A binder to this site must accommodate arginines and a glutamate, whose charges are costly to bury without partners, alongside small nonpolar side chains on helices. The target is a stress-response A/B barrel domain-containing protein from Microbacterium, and the binder is a 126-residue nanobody.

Target sequence: MAIRHIVLFQLAASDPETRAAHAAEAKERLEALVGVVPGLLELTVSRNAAYEGENHDIVLDALFPDLAALEAYQVHPAHVEAARFVGSVRSGRAAIDLEV

Starting nanobody: DVQLVESGGGLVQAGGSLRVSCAASGRISSDATFGWFRQAPGKEREFVAAISWSSGSTYYADSVKGRFTISRDSAKNTVYLQMNSLKPEDTAVYYCAADNNGIPPHLMPEGVIDYWGQGTQVTVSS

Predicted structure:
Amino acid sequence: MAIRHIVLFQLAASDPETRAAHAAEAKERLEALVGVVPGLLELTVSRNAAYEGENHDIVLDALFPDLAALEAYQVHPAHVEAARFVGSVRSGRAAIDLEV
Amino acid sequence: DVQLVESGGGLVQAGGSLRVSCAASGRISSDATFGWFRQAPGKEREFVAAISWSSGSTYYADSVKGRFTISRDSAKNTVYLQMNSLKPEDTAVYYCAADNNGIPPHLMPEGVIDYWGQGTQVTVSS
């Protein structure tokens, strides 16, 4: 069964311009993984549009053909590099994985 | 960043018990995974145990299953490794490790782990 991997991030910066720059860089780094990580079919990063300060700031939405592909992605060196950047700028993370 | 400080190592006789602790500080995700690795002289670092911060689910290396228990105290931001029925081959430096990016415990052995403690020595005499 295909897996949709959804991750919400809260960004740490209190300054809106810095937060937007961090969101843009997270998007660029994470979306670049498509074509690099085997089995990663789709990945988009999008900004929250409402209730800033309450909602998470960005969402990662990725598609995998099965759970094994998701697990390989999680430990893949290219993903680890992108996650390192995101980890340095985020203050919160929540995830859900859906069969689709 | 996450910082990890181990404590509780020491000398213990075979068959004995010891608990090591890992104090964590910094930005700890609710879905972080913590683990213990160990390195004996002349050997490569090897996985011992892992625990999910939020769910408490655990995963153990076969060599320690049934003898070691990993646990956490979220109020103290601390991870423990209770080691029972210790053997001389358990002698090693024990390292606390953390993944702050949500890998489940069973992927910890294969993960590229960014956060490590300085290690605490455990010596088991025969």

All structures here are computed, so every binding outcome is a prediction rather than a measurement. Numbering is sequential along each chain, not an antibody scheme. Each trial mutates the incumbent, the best design so far.

## Trial 1

Q: In the binder, CDR1's Asp31 rests against target Arg93 and forms a salt bridge with it, while CDR3's Pro104 grazes target Gln74. Is predicted binding lower or higher after D31I+P104Q?

A: Much lower, with no reliable pose. Losing the charge pair or proline's rigidity could be responsible; this trial cannot separate them.

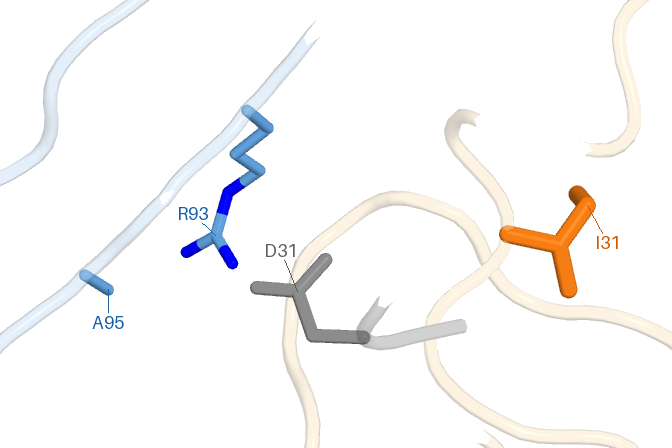
D31I overlaid on the earlier pose, with the old side chain gray, the new one orange, and target Arg93 and Ala95 blue. Here and below, any dashes link polar atoms that lie close in one sampled model; only those that persist from model to model count as bonds in the text.

## Trial 2

Q: Binder Gly111, in CDR3, brushes target Val75. In what direction, if any, would G111V move modelled binding?

A: It stays about level, and the incumbent remains. Val111 packs against target Val75, but binder Val112 leaves target Val80, perhaps an even trade.

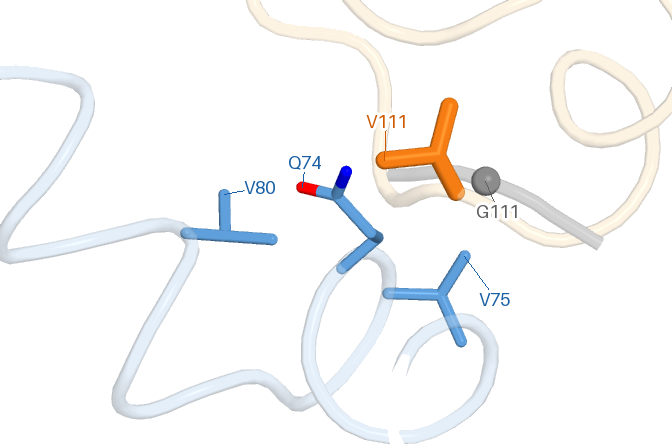
G111V with target Gln74, Val75 and Val80.

## Trial 3

Q: Binder Leu107, in CDR3, lies against target Glu71. Is L107R expected to increase affinity?

A: No; a large decrease is expected, and the docking becomes uncertain. Leucine may fit against glutamate's carbon stem in a way that an opposite charge cannot replace.

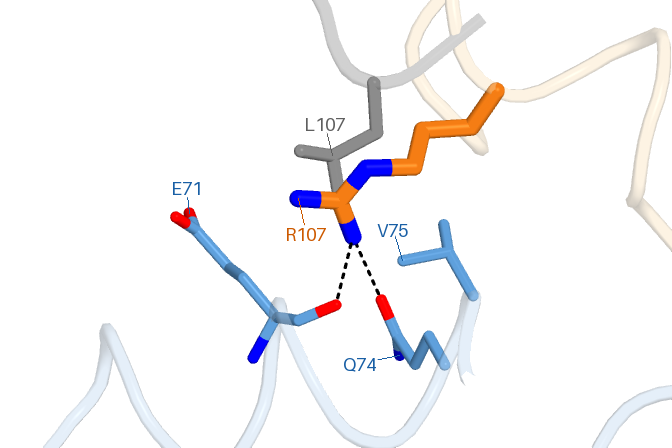
L107R with target Glu71, Gln74 and Val75.

## Trial 4

Q: Binder Asp31 pairs with target Arg93. For predicted binding, is D31N an upgrade or a downgrade?

A: A downgrade, with no dependable pose. Asparagine keeps roughly the shape but drops the charge, suggesting that the salt bridge matters.

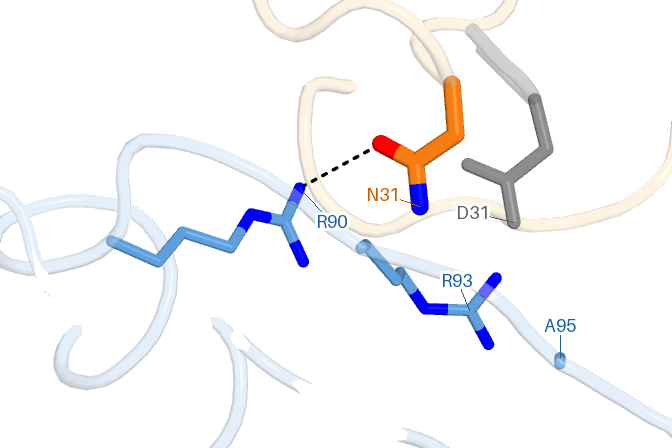
D31N with target Arg90, Arg93 and Ala95.

## Trial 5

Q: In CDR3, Asn101 touches target Ala83 and makes a backbone hydrogen bond to target Arg93; binder Ile103 skims target Gln74. Is N101Y+I103W a predicted gain, loss, or neutral change?

A: A large loss, with no convincing placement. Either bulky ring might crowd the interface.

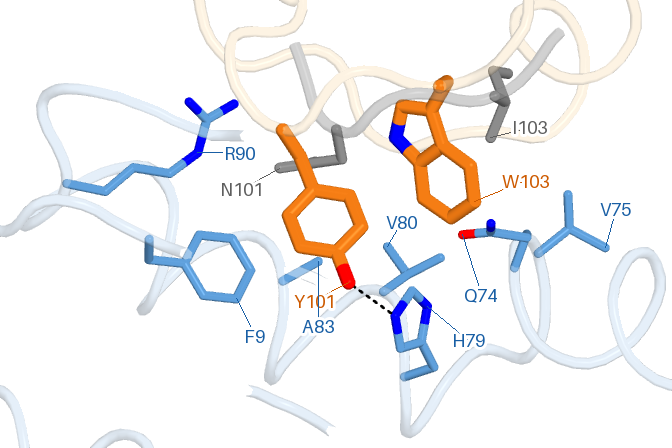
N101Y+I103W with target Phe9, Gln74, Val75, His79, Val80, Ala83 and Arg90.

## Trial 6

Q: Binder Asn101 contacts target Ala83 and Arg93. Is computed binding lower or higher after N101S?

A: Lower, and the pose is uncertain. Serine may be too short to reproduce asparagine's fit.

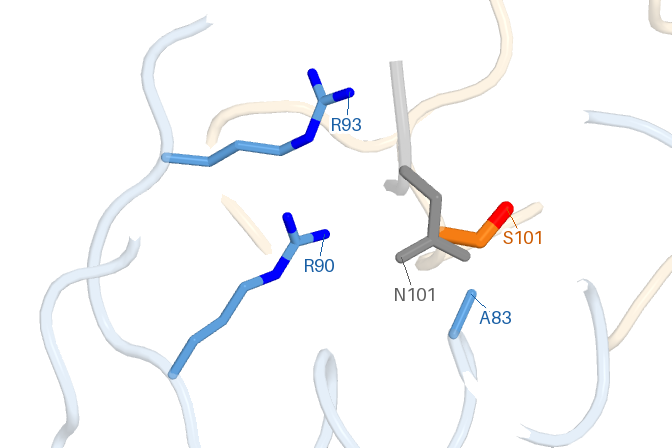
N101S with target Ala83, Arg90 and Arg93.

## Trial 7

Q: Binder Asp99, early in CDR3, has no stable target contact. In what direction, if any, would D99N move predicted binding?

A: Sharply upward, making this the incumbent. Asn99 also lacks stable contact, but binder Pro109 and Val112 now meet target Val75, and binder Ile113 gains a backbone hydrogen bond to target Arg84. Binder Val112 and Asp114 stop packing against target Val80 and Arg84, respectively. Removing the charge may let the loop settle differently.

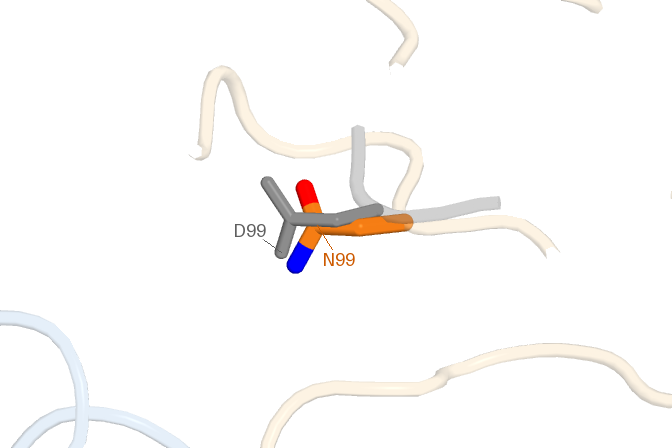
D99N, with no target residue close enough to draw.

## Trial 8

Q: Binder Gly102, in CDR3, just reaches target Arg93. Is G102D expected to increase affinity?

A: No; a steep decrease is expected, with no trustworthy pose. Despite the nearby arginine, the carboxylate may lose water without finding a well-placed partner.

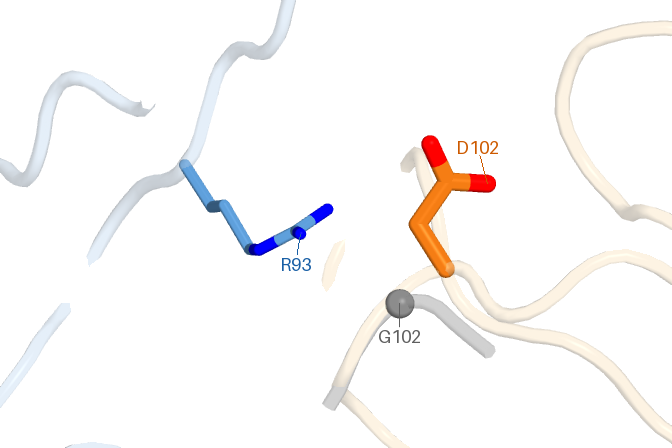
G102D with target Arg93.

## Trial 9

Q: Binder Asp31 now forms salt bridges with target Arg90 and Arg93. Is D31M a modelled upgrade or downgrade?

A: A severe downgrade, leaving the docking unresolved. Methionine cannot pair with either charge, a likely explanation.

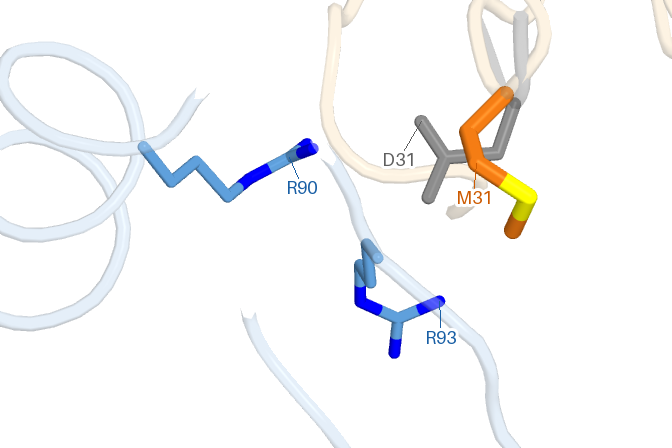
D31M overlaid on the earlier pose, with target Arg90 and Arg93.

## Trial 10

Q: Binder Gly102 grazes target Arg93, binder Leu107 rests on target Glu71, and CDR3's Asp114 pairs with target Arg84. Is G102E+L107E+D114H a predicted gain, loss, or neutral change?

A: A heavy loss, without a reliable pose. Repulsion from target Glu71, a broken salt bridge and an acid at binder position 102 are all plausible causes.

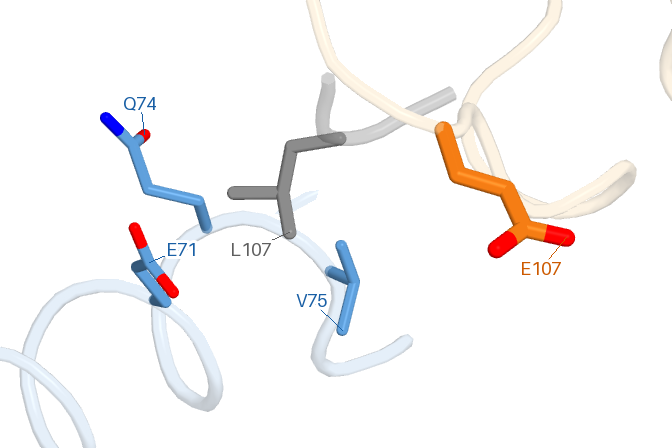
L107E overlaid on the earlier pose, with target Glu71, Gln74 and Val75.

## Trial 11

Q: Binder Gly102 has only glancing contact with target Arg93. Is predicted binding lower or higher after G102A?

A: Neither; essentially the same, so glycine stays. Ala102 packs against Arg93 while binder Asp31 loses its salt bridge to that arginine, possibly cancelling the benefit.

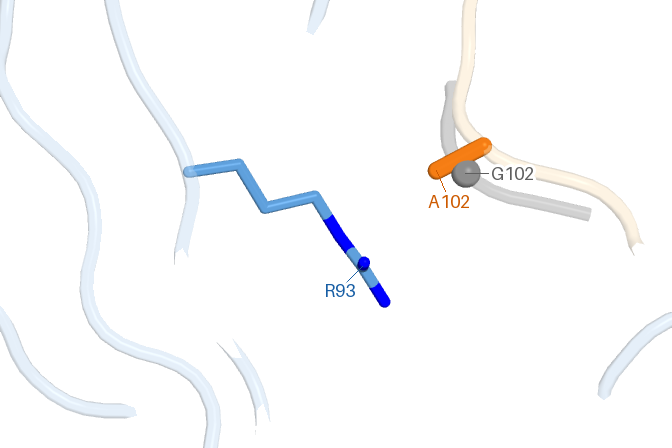
G102A with target Arg93.

## Trial 12

Q: Binder Asp31 pairs with target Arg90 and Arg93, and binder Asn101 touches target Ala83. Which way, if any, would D31E+N101S move computed binding?

A: Far downward, with no settled pose. N101S was unfavorable alone earlier, so glutamate's extra length cannot be singled out.

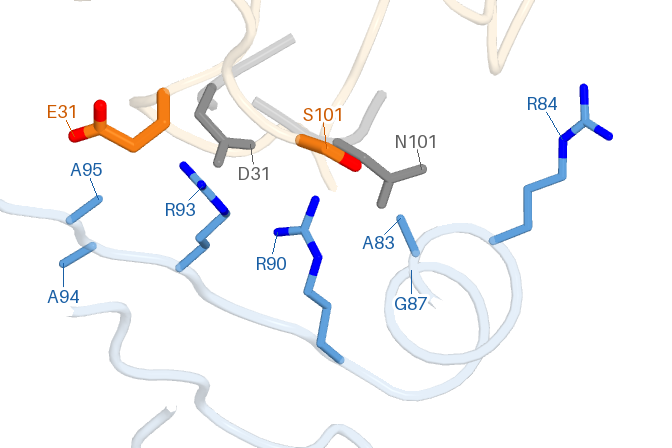
D31E+N101S with target Ala83, Arg84, Gly87, Arg90, Arg93, Ala94 and Ala95.

## Trial 13

Q: CDR3's Asn100 makes a backbone hydrogen bond to target Arg90. Binder Gly102 brushes target Arg93, and binder Gly111 skims target Val80 and Arg84. Is N100G+G102F+G111V expected to increase affinity?

A: Yes, an increase is expected, and all three mutations enter the incumbent. Phe102 lies against target Arg93 and Val111 against target Pro77, while Gly100 holds no stable contact. Binder Arg27 loses hydrogen bonds to the target backbone at Gly87 and Arg90, and binder Asp31 stops packing against Arg93. The new packing may outweigh these losses, though no single mutation can be credited.

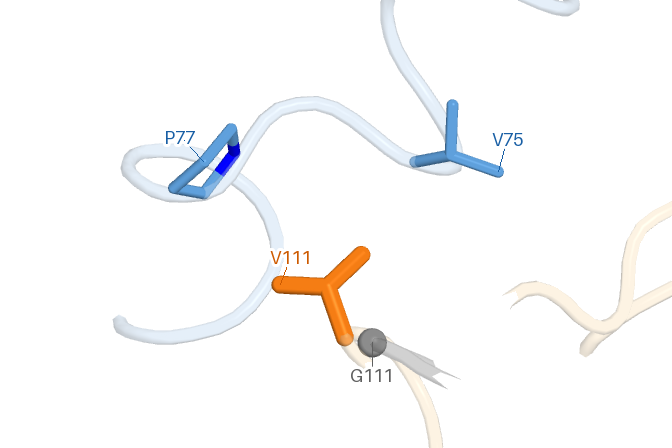
G111V with target Val75 and Pro77.

## Trial 14

Q: Binder Phe102 rests on target Arg93. For predicted binding, is F102L an upgrade or a downgrade?

A: A large downgrade. Leu102 hardly reaches Arg93, and binder Ile103 leaves target Gln74, although binder Asn101 gains a hydrogen bond to target Arg90. A flat aromatic face probably suits arginine's guanidinium group better than a branched chain does.

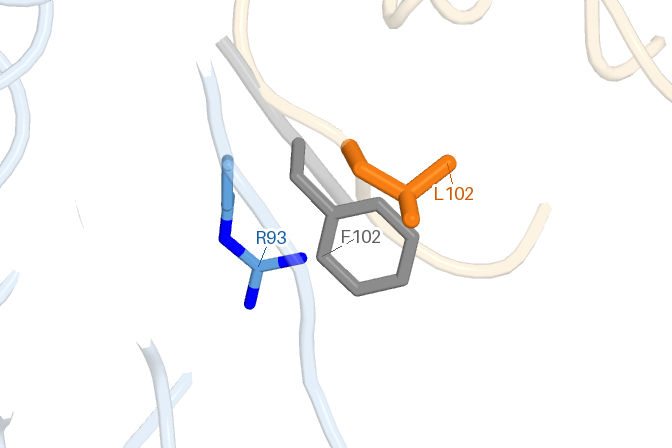
F102L with target Arg93.

## Trial 15

Q: CDR3's Ile113 hydrogen-bonds through its backbone to target Arg84. Is I113K a modelled gain, loss, or neutral change?

A: A loss. That bond disappears, as does packing by binder Ile103, Pro109 and Val112 around target Gln74 and Val75. Binder Asn101 gains contacts with target Ala83 and Arg90, and binder Leu107 with Val75. Lysine may shift the loop, since even a backbone bond depends on how side chains position it.

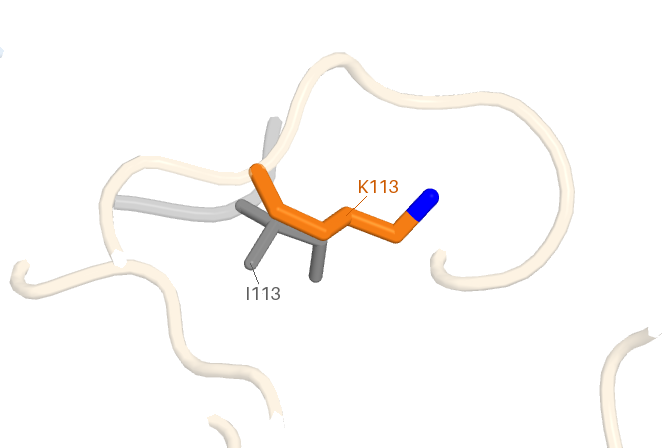
I113K, with no target residue near enough to show.

## Trial 16

Q: Binder Leu107 touches target Glu71 and Gln74, and binder Ile113 bonds to target Arg84. Is predicted binding lower or higher after L107K+I113A?

A: Much lower. Lys107 meets target Glu71 and Val75, but Ala113 loses the backbone bond, and binder Phe102 and Pro109 lose their packing. Binder Ile103 moves from Gln74 to Val75, while binder Asp31 and Asn101 gain polar contacts with target Arg93 and Arg90, respectively. Either mutation could be unseating CDR3.

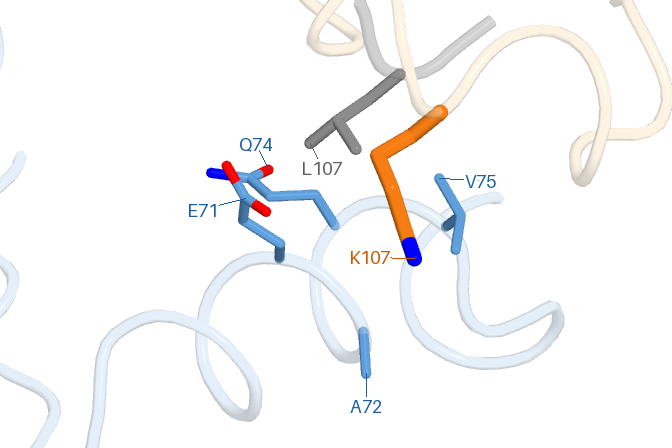
L107K with target Glu71, Ala72, Gln74 and Val75.

## Trial 17

Q: CDR1's Ser29 grazes target Arg90, and binder Gly100 has no lasting contact. In what direction, if any, would S29F+G100N move computed binding?

A: Upward, and both mutations are kept. Phe29 spreads over target Gly87, Arg90 and Ser91, the restored Asn100 only brushes Arg90, and binder Leu107 leaves target Gln74. The ring plausibly adds useful packing, though its effect is not isolated.

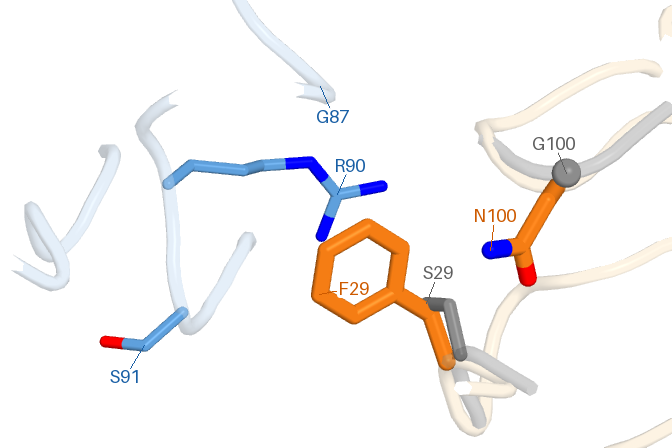
S29F+G100N with target Gly87, Arg90 and Ser91.

## What this target wants

The best design overall is S29F+D99N+G102F+G111V, predicted to bind far better than the start, with a confidently modelled interface.

Final sequence: DVQLVESGGGLVQAGGSLRVSCAASGRIFSDATFGWFRQAPGKEREFVAAISWSSGSTYYADSVKGRFTISRDSAKNTVYLQMNSLKPEDTAVYYCAANNNFIPPHLMPEVVIDYWGQGTQVTVSS

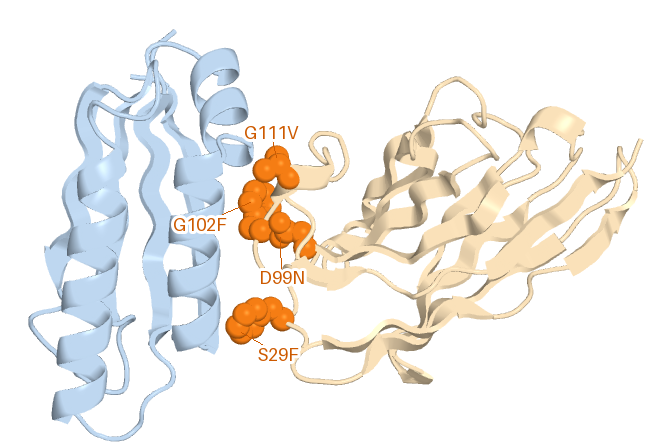
The final complex, with the target pale blue, the binder pale orange, and side chains that differ from the start as orange spheres.

The predictions favor meeting the target's arginines with both acids and aromatic rings: binder Asp31 and Phe29 at Arg90, Phe102 at Arg93, and Asp114 at Arg84. Of these, single mutations directly support only Asp31 and Phe102.

Along the helical surface they favor mostly nonpolar packing: binder Ile103 on target Gln74, Leu107 on target Glu71, Pro109 and Val112 on target Val75, and Val111 on target Pro77. Binder His106 hydrogen-bonds to Glu71, and the backbones of binder Val111 and Ile113 to Arg84. Neutral Asn99 appears to help indirectly, by shaping CDR3.

In the binder, the predictions argue against removing the charge at 31, serine at 101, aspartate or leucine at 102, arginine at 107 and lysine at 113. An opposite charge nearby on the target is not reason enough to add a charged side chain.